A minibinder against isopentenyl-diphosphate Delta-isomerase

The starting design is a 63-residue minibinder that lays its second strand alongside a strand of its target, isopentenyl-diphosphate Delta-isomerase from Pseudomonadota. All structures and outcomes here are computed, and no experiment supports them.

Target sequence: MDEYVVLVDDQDRQIGIREKIESHRQGLRHRAFSVILMDGPNILLQRRSGHKYHSAGLWANAACGHPRPDENLPSAAHRRLNEEMGIQCDLTWKAVTHYQADVGKEMTENEIVHLFFGNYTGPAYPNPDEADDWGWFRLDSIREHIESASCYSYWLKEYFRQRLI

Starting binder sequence: MLKISYEELRELAKEAAKKGFLIKVRRKNIPRYPYIVPAGELEEGDEVSEEELKALIRLVEER

Modelled complex:
């Protein structure tokens, strides 16, 4: 059951590894990724399962997660997209950012996050342990209300705030 | 079987919009489904499933 993340310095250089939940309890900076699937003006989102240990029930991008210590980032992004949503899709690295946020239950996200984008038009088959809903949202609609909404994950809001989406 | 007019749905959606609720619809000429919109952006002709309608009514009534 142990899941490990890659600890990084402020330049995304690996400085160690740590068990995932403990890393989040201590707010340790670690490497992460997000997968963002789009079809023109539309973005595919998932609603995180109620079983997730943080940010349960919030709408977020198609997939996100952490590379394993010996796993390259593109492989990790494709792996989680498939595990969470049953989707296989060509992905392109577009950006890296970092953020730190309290995500509830005494957990802190402190991540250097690599963003992968894909064009996708098909369905999703979410793994119910990961996501309990999914759907297409219009980007301009989200932009108009996301800052005041409580139904989106912190990192999704951050991507819109930074204009990475 | 739960049936309401579009006008009744729109009034329900206005109350849901005050709370920032989202609604799953099938929108004419949009090939993407499920399509999810803020309740205040509901359009005439949007199809809302019975399951979604029941959930929306429950949410509004539970204030």
């Amino acid at each position: 059951m142990d899941e490990y993340v890659v600890l990084v310095d402020d330049q995304d250089r690996q400085i160690g590894i740590r068990e995932k939940i403990e890393s989040h309890r201590q707010g340790l900076r670690h490497r992460a990724f997000s997968v963002i699937l789009m079809d023109g003006p539309n973005i595919l989102l998932q609603r995180r399962s109620g079983h997730k240990y943080h940010s349960a029930g919030l709408w977020a991008n198609a997939a996100c997660g952490h590379p394993r210590p010996d796993e390259n980032l593109p492989s990790a992004a494709h792996r989680r997209l498939n595990e969470e949503m049953g989707i296989q899709c060509d992905l392109t690295w577009k950006a890296v950012t970092h953020y730190q946020a309290d995500v509830g239950k005494e957990m802190t996200e402190n991540e250097i996050v690599h963003l992968f984008f894909g064009n996708y038009t098909g369905p999703a088959y979410p793994n119910p342990d990961e996501a309990d809903d999914w759907g297409w949202f219009r980007l301009d609609s989200i932009r108009e209300h996301i800052e005041s909404a409580s139904c989106y994950s912190y990192w999704l809001k951050e991507y819109f705030r930074q204009r990475l989406i | 079987m739960l049936k309401i007019s579009y006008e009744e749905l729109r009034e329900l959606a206005k109350e849901a919009a005050k709370k920032g609720f989202l609604i799953k619809v099938r929108r004419k000429n949009i090939p993407r489904y499920p399509y999810i919109v803020p309740a205040g952006e509901l359009e005439e002709g949007d199809e809302v499933s019975e399951e979604e309608l029941k959930a929306l009514i429950r949410l509004v009534e539970e204030r």

The binder's Pro34 and Ile36 form backbone hydrogen bonds with target Trp136, while its Leu22 and Ile36 rest against target Trp59 and Phe137. Salt bridges join binder Lys24 to target Asp133 and binder Arg32 to target Asp39. Further along, binder Pro38 and Glu41 meet a target helix at His145 and Ser141. Each candidate makes replacements in the incumbent, the best binder so far.

1. Tyrosine 33 and proline 34 both go to leucine, and proline 38 to arginine. Tyr33 grazes target Trp134 and Trp136, Pro34 lies against Trp134, and Pro38 meets His145. Predicted affinity falls sharply, and the binder cannot be placed with confidence. The rigid prolines may help shape the pairing segment, but no replacement is tested alone.

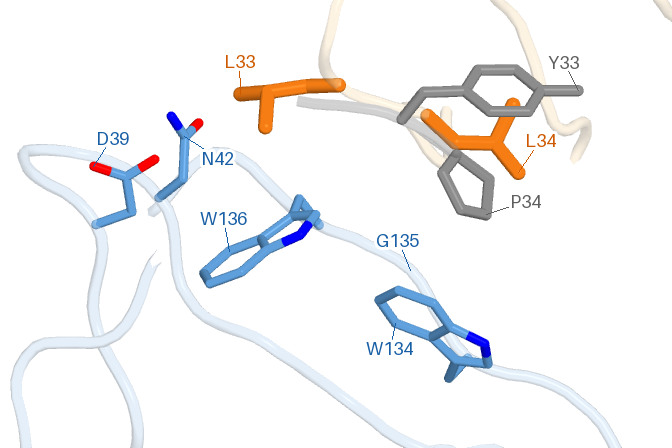
Proline 34 and tyrosine 33 to leucine near target Trp134 and Trp136, with old side chains gray, new ones orange and target residues blue. Here and below, any dashes link polar atoms that lie close in one sampled model; the text goes by what most predictions agree on, which may be fewer bonds.

2. Leucine 22 goes to tyrosine and isoleucine 36 to tryptophan. From the first and second strands, the old residues both touch target Trp59 and Phe137. Predicted binding is improved, and this becomes the incumbent. Tyr22 keeps Phe137 and adds packing and a hydrogen bond with target Tyr152. Trp36 retains the isoleucine's contacts, reaches target Asp133 and hydrogen-bonds to the Trp134 backbone. Large rings bearing a polar group seem to suit this aromatic surface, though either replacement could account for the gain.

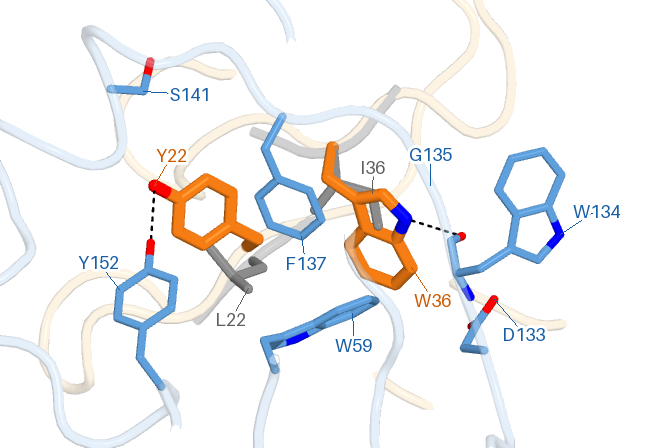
Isoleucine 36 to tryptophan and leucine 22 to tyrosine, with target Trp59, Trp134, Phe137 and Tyr152.

3. Tryptophan 36 returns to isoleucine, and glutamate 41 goes to tyrosine. Trp36 covers target Trp59, Asp133, Gly135 and Phe137, while Glu41, in a loop, sits near the like-charged target Glu144. The pair is expected to hurt badly, and no reliable pose emerges. Isoleucine holds a pose in the starting design, so Tyr41 may add to the cost of losing the indole ring.

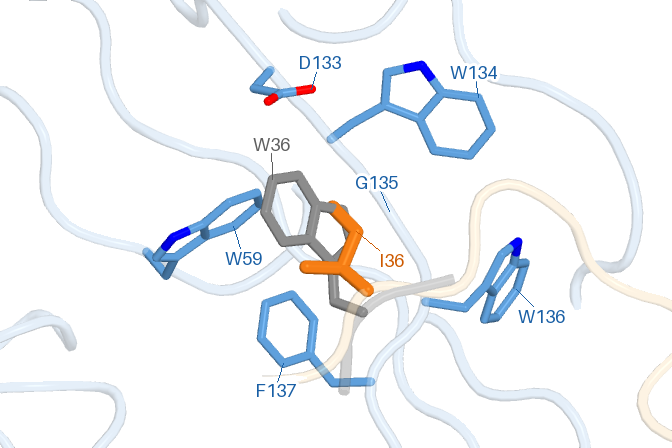
Tryptophan 36 to isoleucine, with target Trp59, Gly135 and Phe137.

4. In the second strand, tyrosine 35 goes to arginine, tryptophan 36 to methionine and proline 38 to glutamine. Tyr35 touches target Trp136 and Arg138, Trp36 the Trp59 patch, and Pro38 target Ser141 and His145. Predicted binding is greatly reduced, leaving the placement uncertain. Lost aromatic packing and a positive charge near Arg138 are both plausible causes.

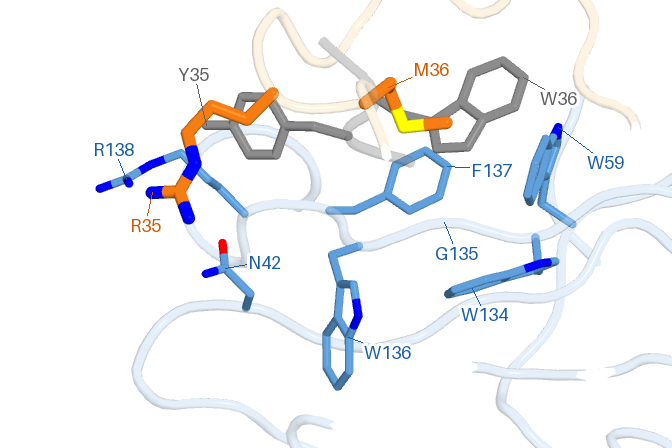
Tryptophan 36 to methionine and tyrosine 35 to arginine, with target Trp59, Trp136 and Arg138.

5. Arginine 32 goes to glutamate and tryptophan 36 to arginine. Arg32 reaches from a loop to pair with target Asp39, and Trp36 lies on Trp59 and Phe137. Predicted affinity falls steeply, with no dependable arrangement of the chains. Glutamate probably repels Asp39, while arginine would bring charge onto a largely nonpolar patch.

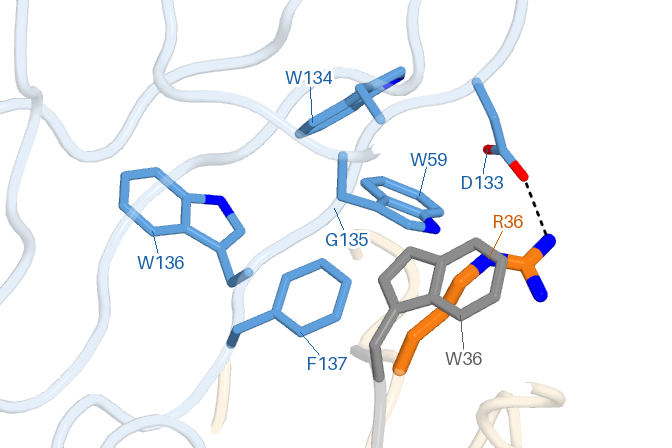
Tryptophan 36 to arginine, with target Trp59, Asp133 and Phe137.

6. Arginine 32 goes to asparagine and tyrosine 35 to phenylalanine. Besides its salt bridge, Arg32 touches target Thr121 and Trp136; Tyr35 lies on Trp136 and Arg138. Predicted binding is reduced. Asn32 only brushes the target, while Phe35 keeps its neighbours and adds target Asn42. Binder Tyr33 gains hydrogen bonds to Asp39 and Asn42, but Tyr22 loses its packing on target Tyr152. Asparagine's short reach may contribute to the decline.

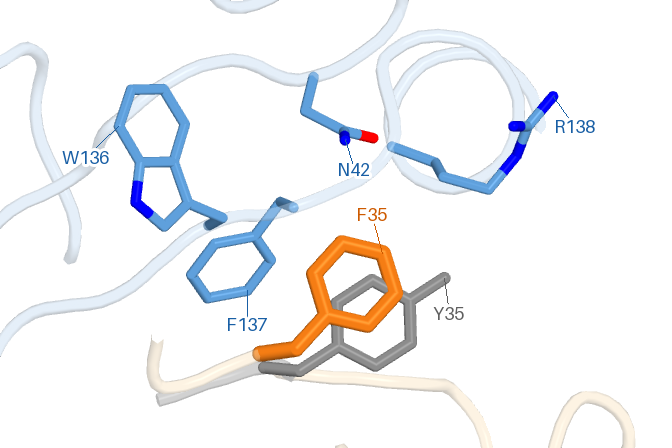
Tyrosine 35 to phenylalanine, with target Asn42, Trp136 and Arg138.

7. Lysine 24 goes to glutamate and tryptophan 36 to phenylalanine. Lys24, on the first strand, pairs with target Asp133, and the Trp36 ring donates a hydrogen bond to the target's Trp134 backbone. These replacements are expected to hurt severely, and the binder finds no convincing position. Likely reasons are that glutamate repels Asp133 and that phenylalanine's ring lacks a donor.

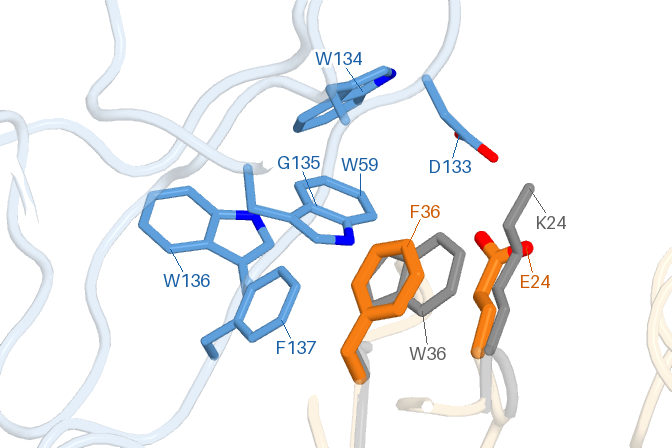
Tryptophan 36 to phenylalanine and lysine 24 to glutamate, laid onto the earlier design's pose beside target Trp59, Asp133 and Trp134.

8. Tyrosine 35 goes to methionine and proline 38 to histidine. Tyr35 contacts target Trp136 and Arg138, and Pro38 contacts Ser141 and His145. Predicted affinity rises, giving a new incumbent. Met35 settles against target Asn42 and Trp136, and His38 against His145. Binder Tyr22 gains a hydrogen bond to Ser141 and packing on target Cys151, and binder Glu41 bonds to His145. The benefit may therefore be indirect, through a better fit of neighbouring residues.

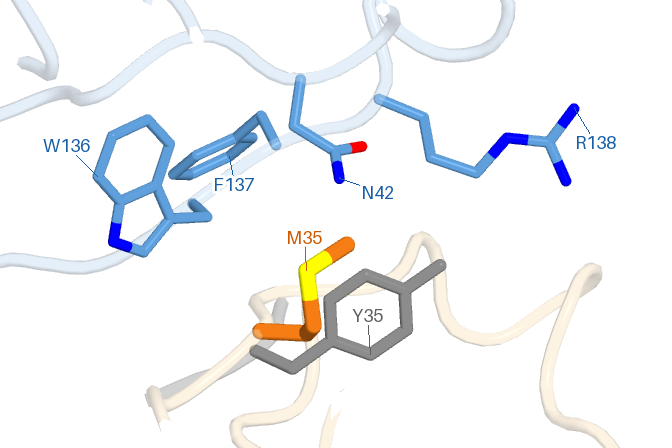
Tyrosine 35 to methionine, with target Asn42, Trp136 and Arg138.

9. Lysine 24 goes to isoleucine and glutamate 43 to aspartate. Lys24 holds the salt bridge to target Asp133, whereas Glu43, in a loop, has no lasting contact. Predicted binding is much reduced. The binder shifts, bringing Ile24 onto target Phe137 and Cys151, while Tyr22 leaves them for target His145 and Ser148. This suggests that the salt bridge helps keep the binder aligned.

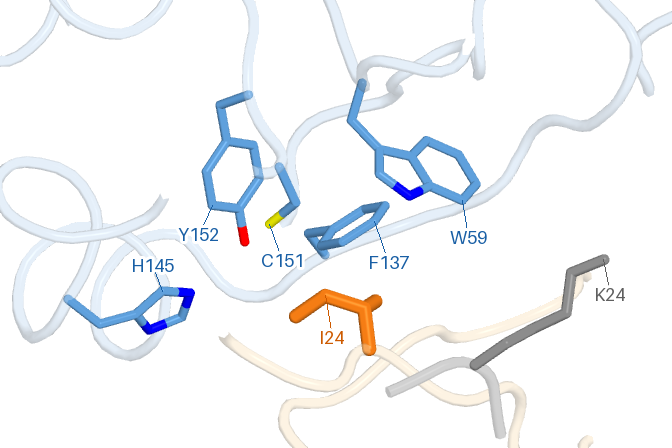
Lysine 24 to isoleucine near target Phe137 and Cys151, with the old binder laid onto the new pose.

10. Proline 34 goes to asparagine and tryptophan 36 to histidine. Pro34 rests on target Trp134, and Trp36 spans the patch from Asp133 to Phe137. Predicted affinity falls a long way. Yet His36 keeps the tryptophan's contacts except Asp133, and Asn34 adds a hydrogen bond to the Trp134 backbone. The contacts do not explain so large a drop; a smaller ring and a looser loop might.

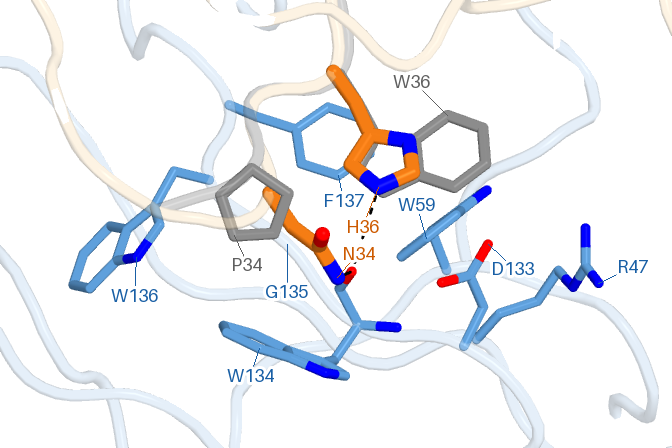
Tryptophan 36 to histidine and proline 34 to asparagine, with target Trp59, Trp134 and Phe137.

11. Proline 34 goes to isoleucine, methionine 35 to arginine and tryptophan 36 to proline. Pro34 and Trp36 pair with the backbone of target Trp136, and Met35 touches that residue and Asn42. The combination is expected to hurt greatly, and no trustworthy pose results. Proline has no backbone amide hydrogen, so at position 36 it probably disrupts strand pairing as well as removing the indole.

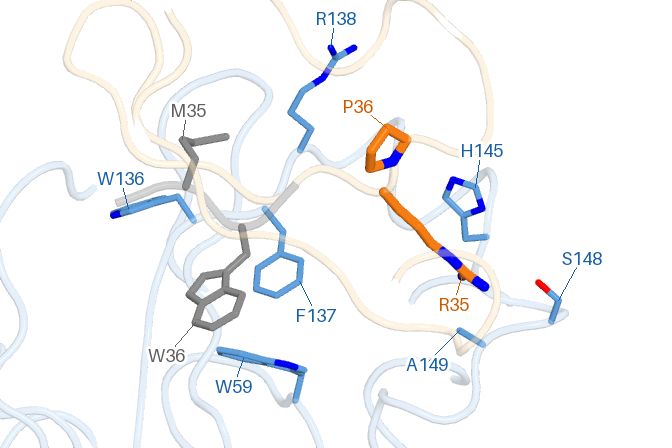
Tryptophan 36 to proline and methionine 35 to arginine, laid onto the earlier design's pose beside target Trp136, Phe137 and Arg138.

12. Tyrosine 33 goes to glutamate and proline 34 to aspartate. In this incumbent Tyr33 hydrogen-bonds to target Asp39 and Asn42, and Pro34 sits on Trp134. Predicted binding is sharply reduced. The binder moves, and neither new residue stays in touch with the target. Acidic side chains here probably sacrifice packing while adding repulsion from Asp39.

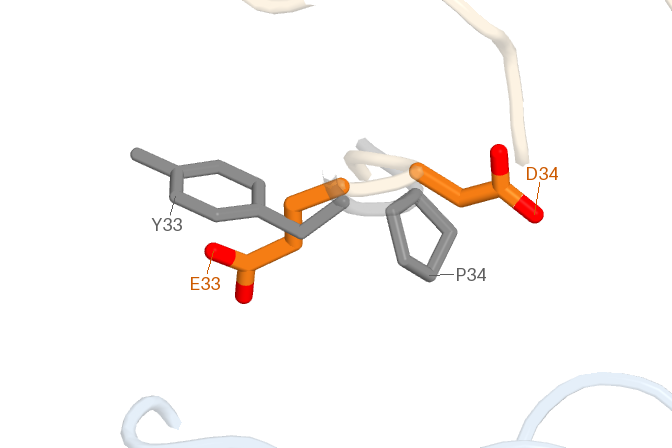
Proline 34 to aspartate and tyrosine 33 to glutamate, with the old binder laid onto the new pose and no target residue near enough to draw.

13. Lysine 24 goes to leucine and glutamate 41 to methionine. Lys24 pairs with target Asp133, and Glu41 hydrogen-bonds to Ser141 and His145 despite nearby Glu144. Predicted affinity falls heavily, and the pose becomes uncertain. Nonpolar side chains cannot supply those polar links, a loss that seems to outweigh any relief from charge repulsion.

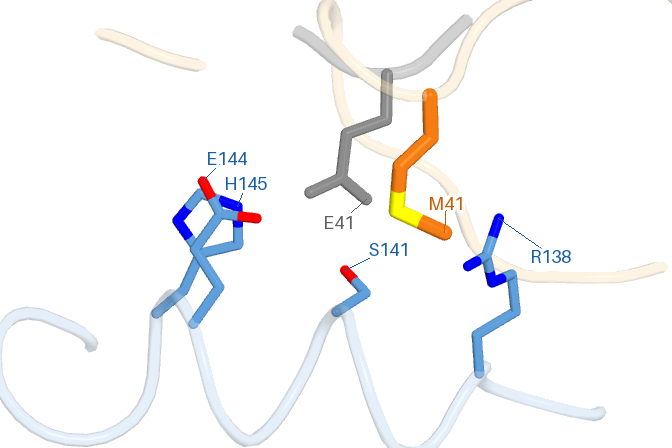
Glutamate 41 to methionine, laid onto the earlier design's pose beside target Ser141, Glu144 and His145.

14. Isoleucine 30 goes to serine, arginine 32 to tyrosine and leucine 59 to valine. Ile30 skims target Asn42, Arg32 by now has no stable contact, and neither does Leu59 in the binder's second helix. The set is expected to help and is carried forward. Tyr32 hydrogen-bonds to the side chain and backbone of target Asp39 and lies against Asp39, Asn42 and Trp136, while binder Met35 leaves Trp136. Ser30 and Val59 make no lasting contact, so renewed anchoring of the loop is a plausible reason, though their share is unknown.

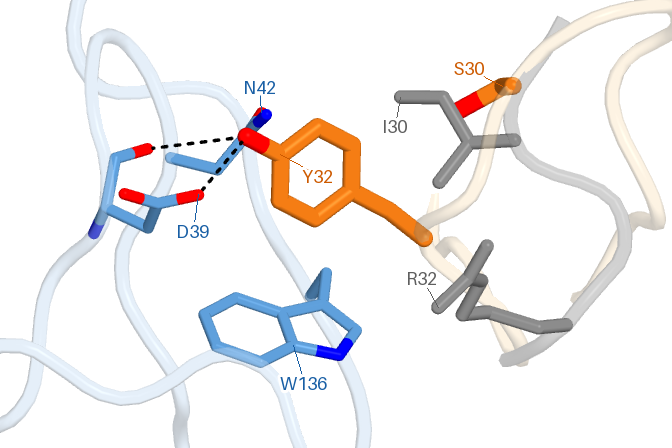
Arginine 32 to tyrosine and isoleucine 30 to serine near target Asp39, Asn42 and Trp136, with the old binder laid onto the new pose.

15. Tyrosine 32 goes to phenylalanine and glutamate 41 to aspartate. Tyr32 hydrogen-bonds to target Asp39, and Glu41 to Ser141 and His145. Predicted affinity falls. Phe32 preserves the packing but has no hydroxyl for Asp39, and the shorter Asp41 misses its partners and sits near target Glu144. The missing hydrogen bonds likely matter, at either site or both.

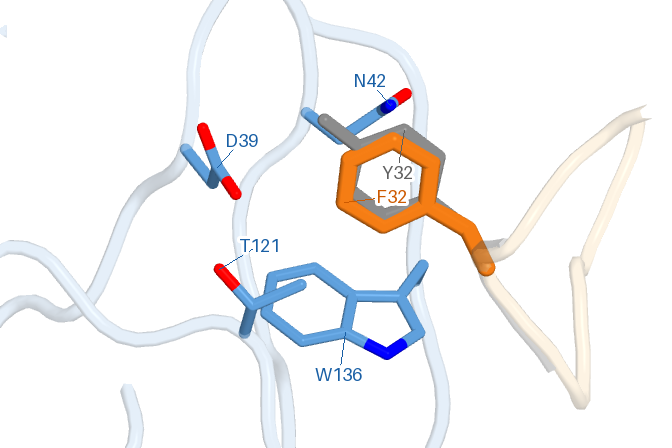
Tyrosine 32 to phenylalanine, with target Asp39, Asn42, Thr121 and Trp136.

16. Tryptophan 36 goes to phenylalanine and histidine 38 to serine. Trp36 covers the target's Trp59 patch, and His38 leans on target His145. Predicted binding is strongly reduced. Phe36 stays on the patch but loses Asp133 and the bond to Trp134, and Ser38 hardly reaches the helix. Binder Glu41 trades His145 for a salt bridge with target Arg138, apparently too little to offset the smaller side chains.

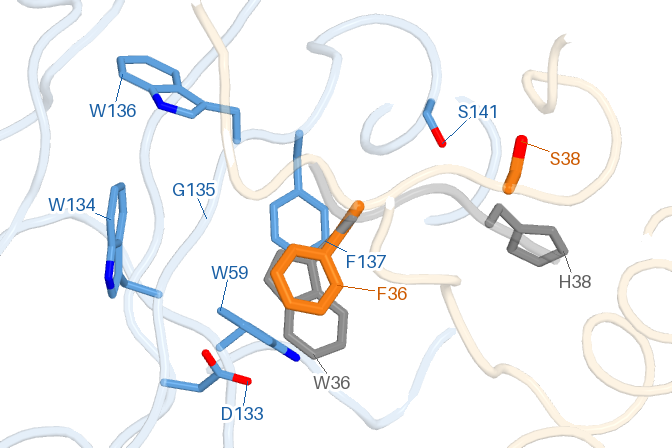
Tryptophan 36 to phenylalanine and histidine 38 to serine, with target Trp59, Phe137 and Ser141.

The best design is candidate 14, which also carries the replacements from candidates 2 and 8. Its interface is confidently modelled, and its predicted binding is far better than that of the starting design.

Final binder sequence: MLKISYEELRELAKEAAKKGFYIKVRRKNSPYYPMWVHAGELEEGDEVSEEELKALIRVVEER

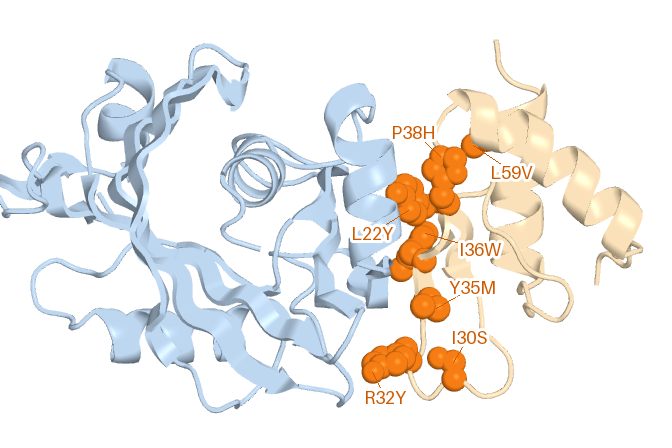
The whole final complex, with the target pale blue, the binder pale orange and side chains that differ from the start as orange spheres.

The predictions favor a binder whose positions 34 and 36 pair with the backbone of target Trp136, supported by aromatic side chains that also form hydrogen bonds. Tryptophan at 36 covers target Trp59 and Phe137 and bonds to Trp134, tyrosine at 22 reaches target Ser141 and Tyr152, and tyrosine at 32 engages target Asp39. Around these, they favor lysine at 24 for target Asp133, proline at 34 against Trp134, and glutamate at 41 for Ser141 and His145. Methionine at 35 and histidine at 38 complete the packing, against target Arg138 and His145.

They disfavor smaller or charged side chains at 36, acidic ones at 32 to 34, arginine at 35, and loss of the polar links at 24 and 41. Because every candidate combines replacements, each single-position preference remains an inference.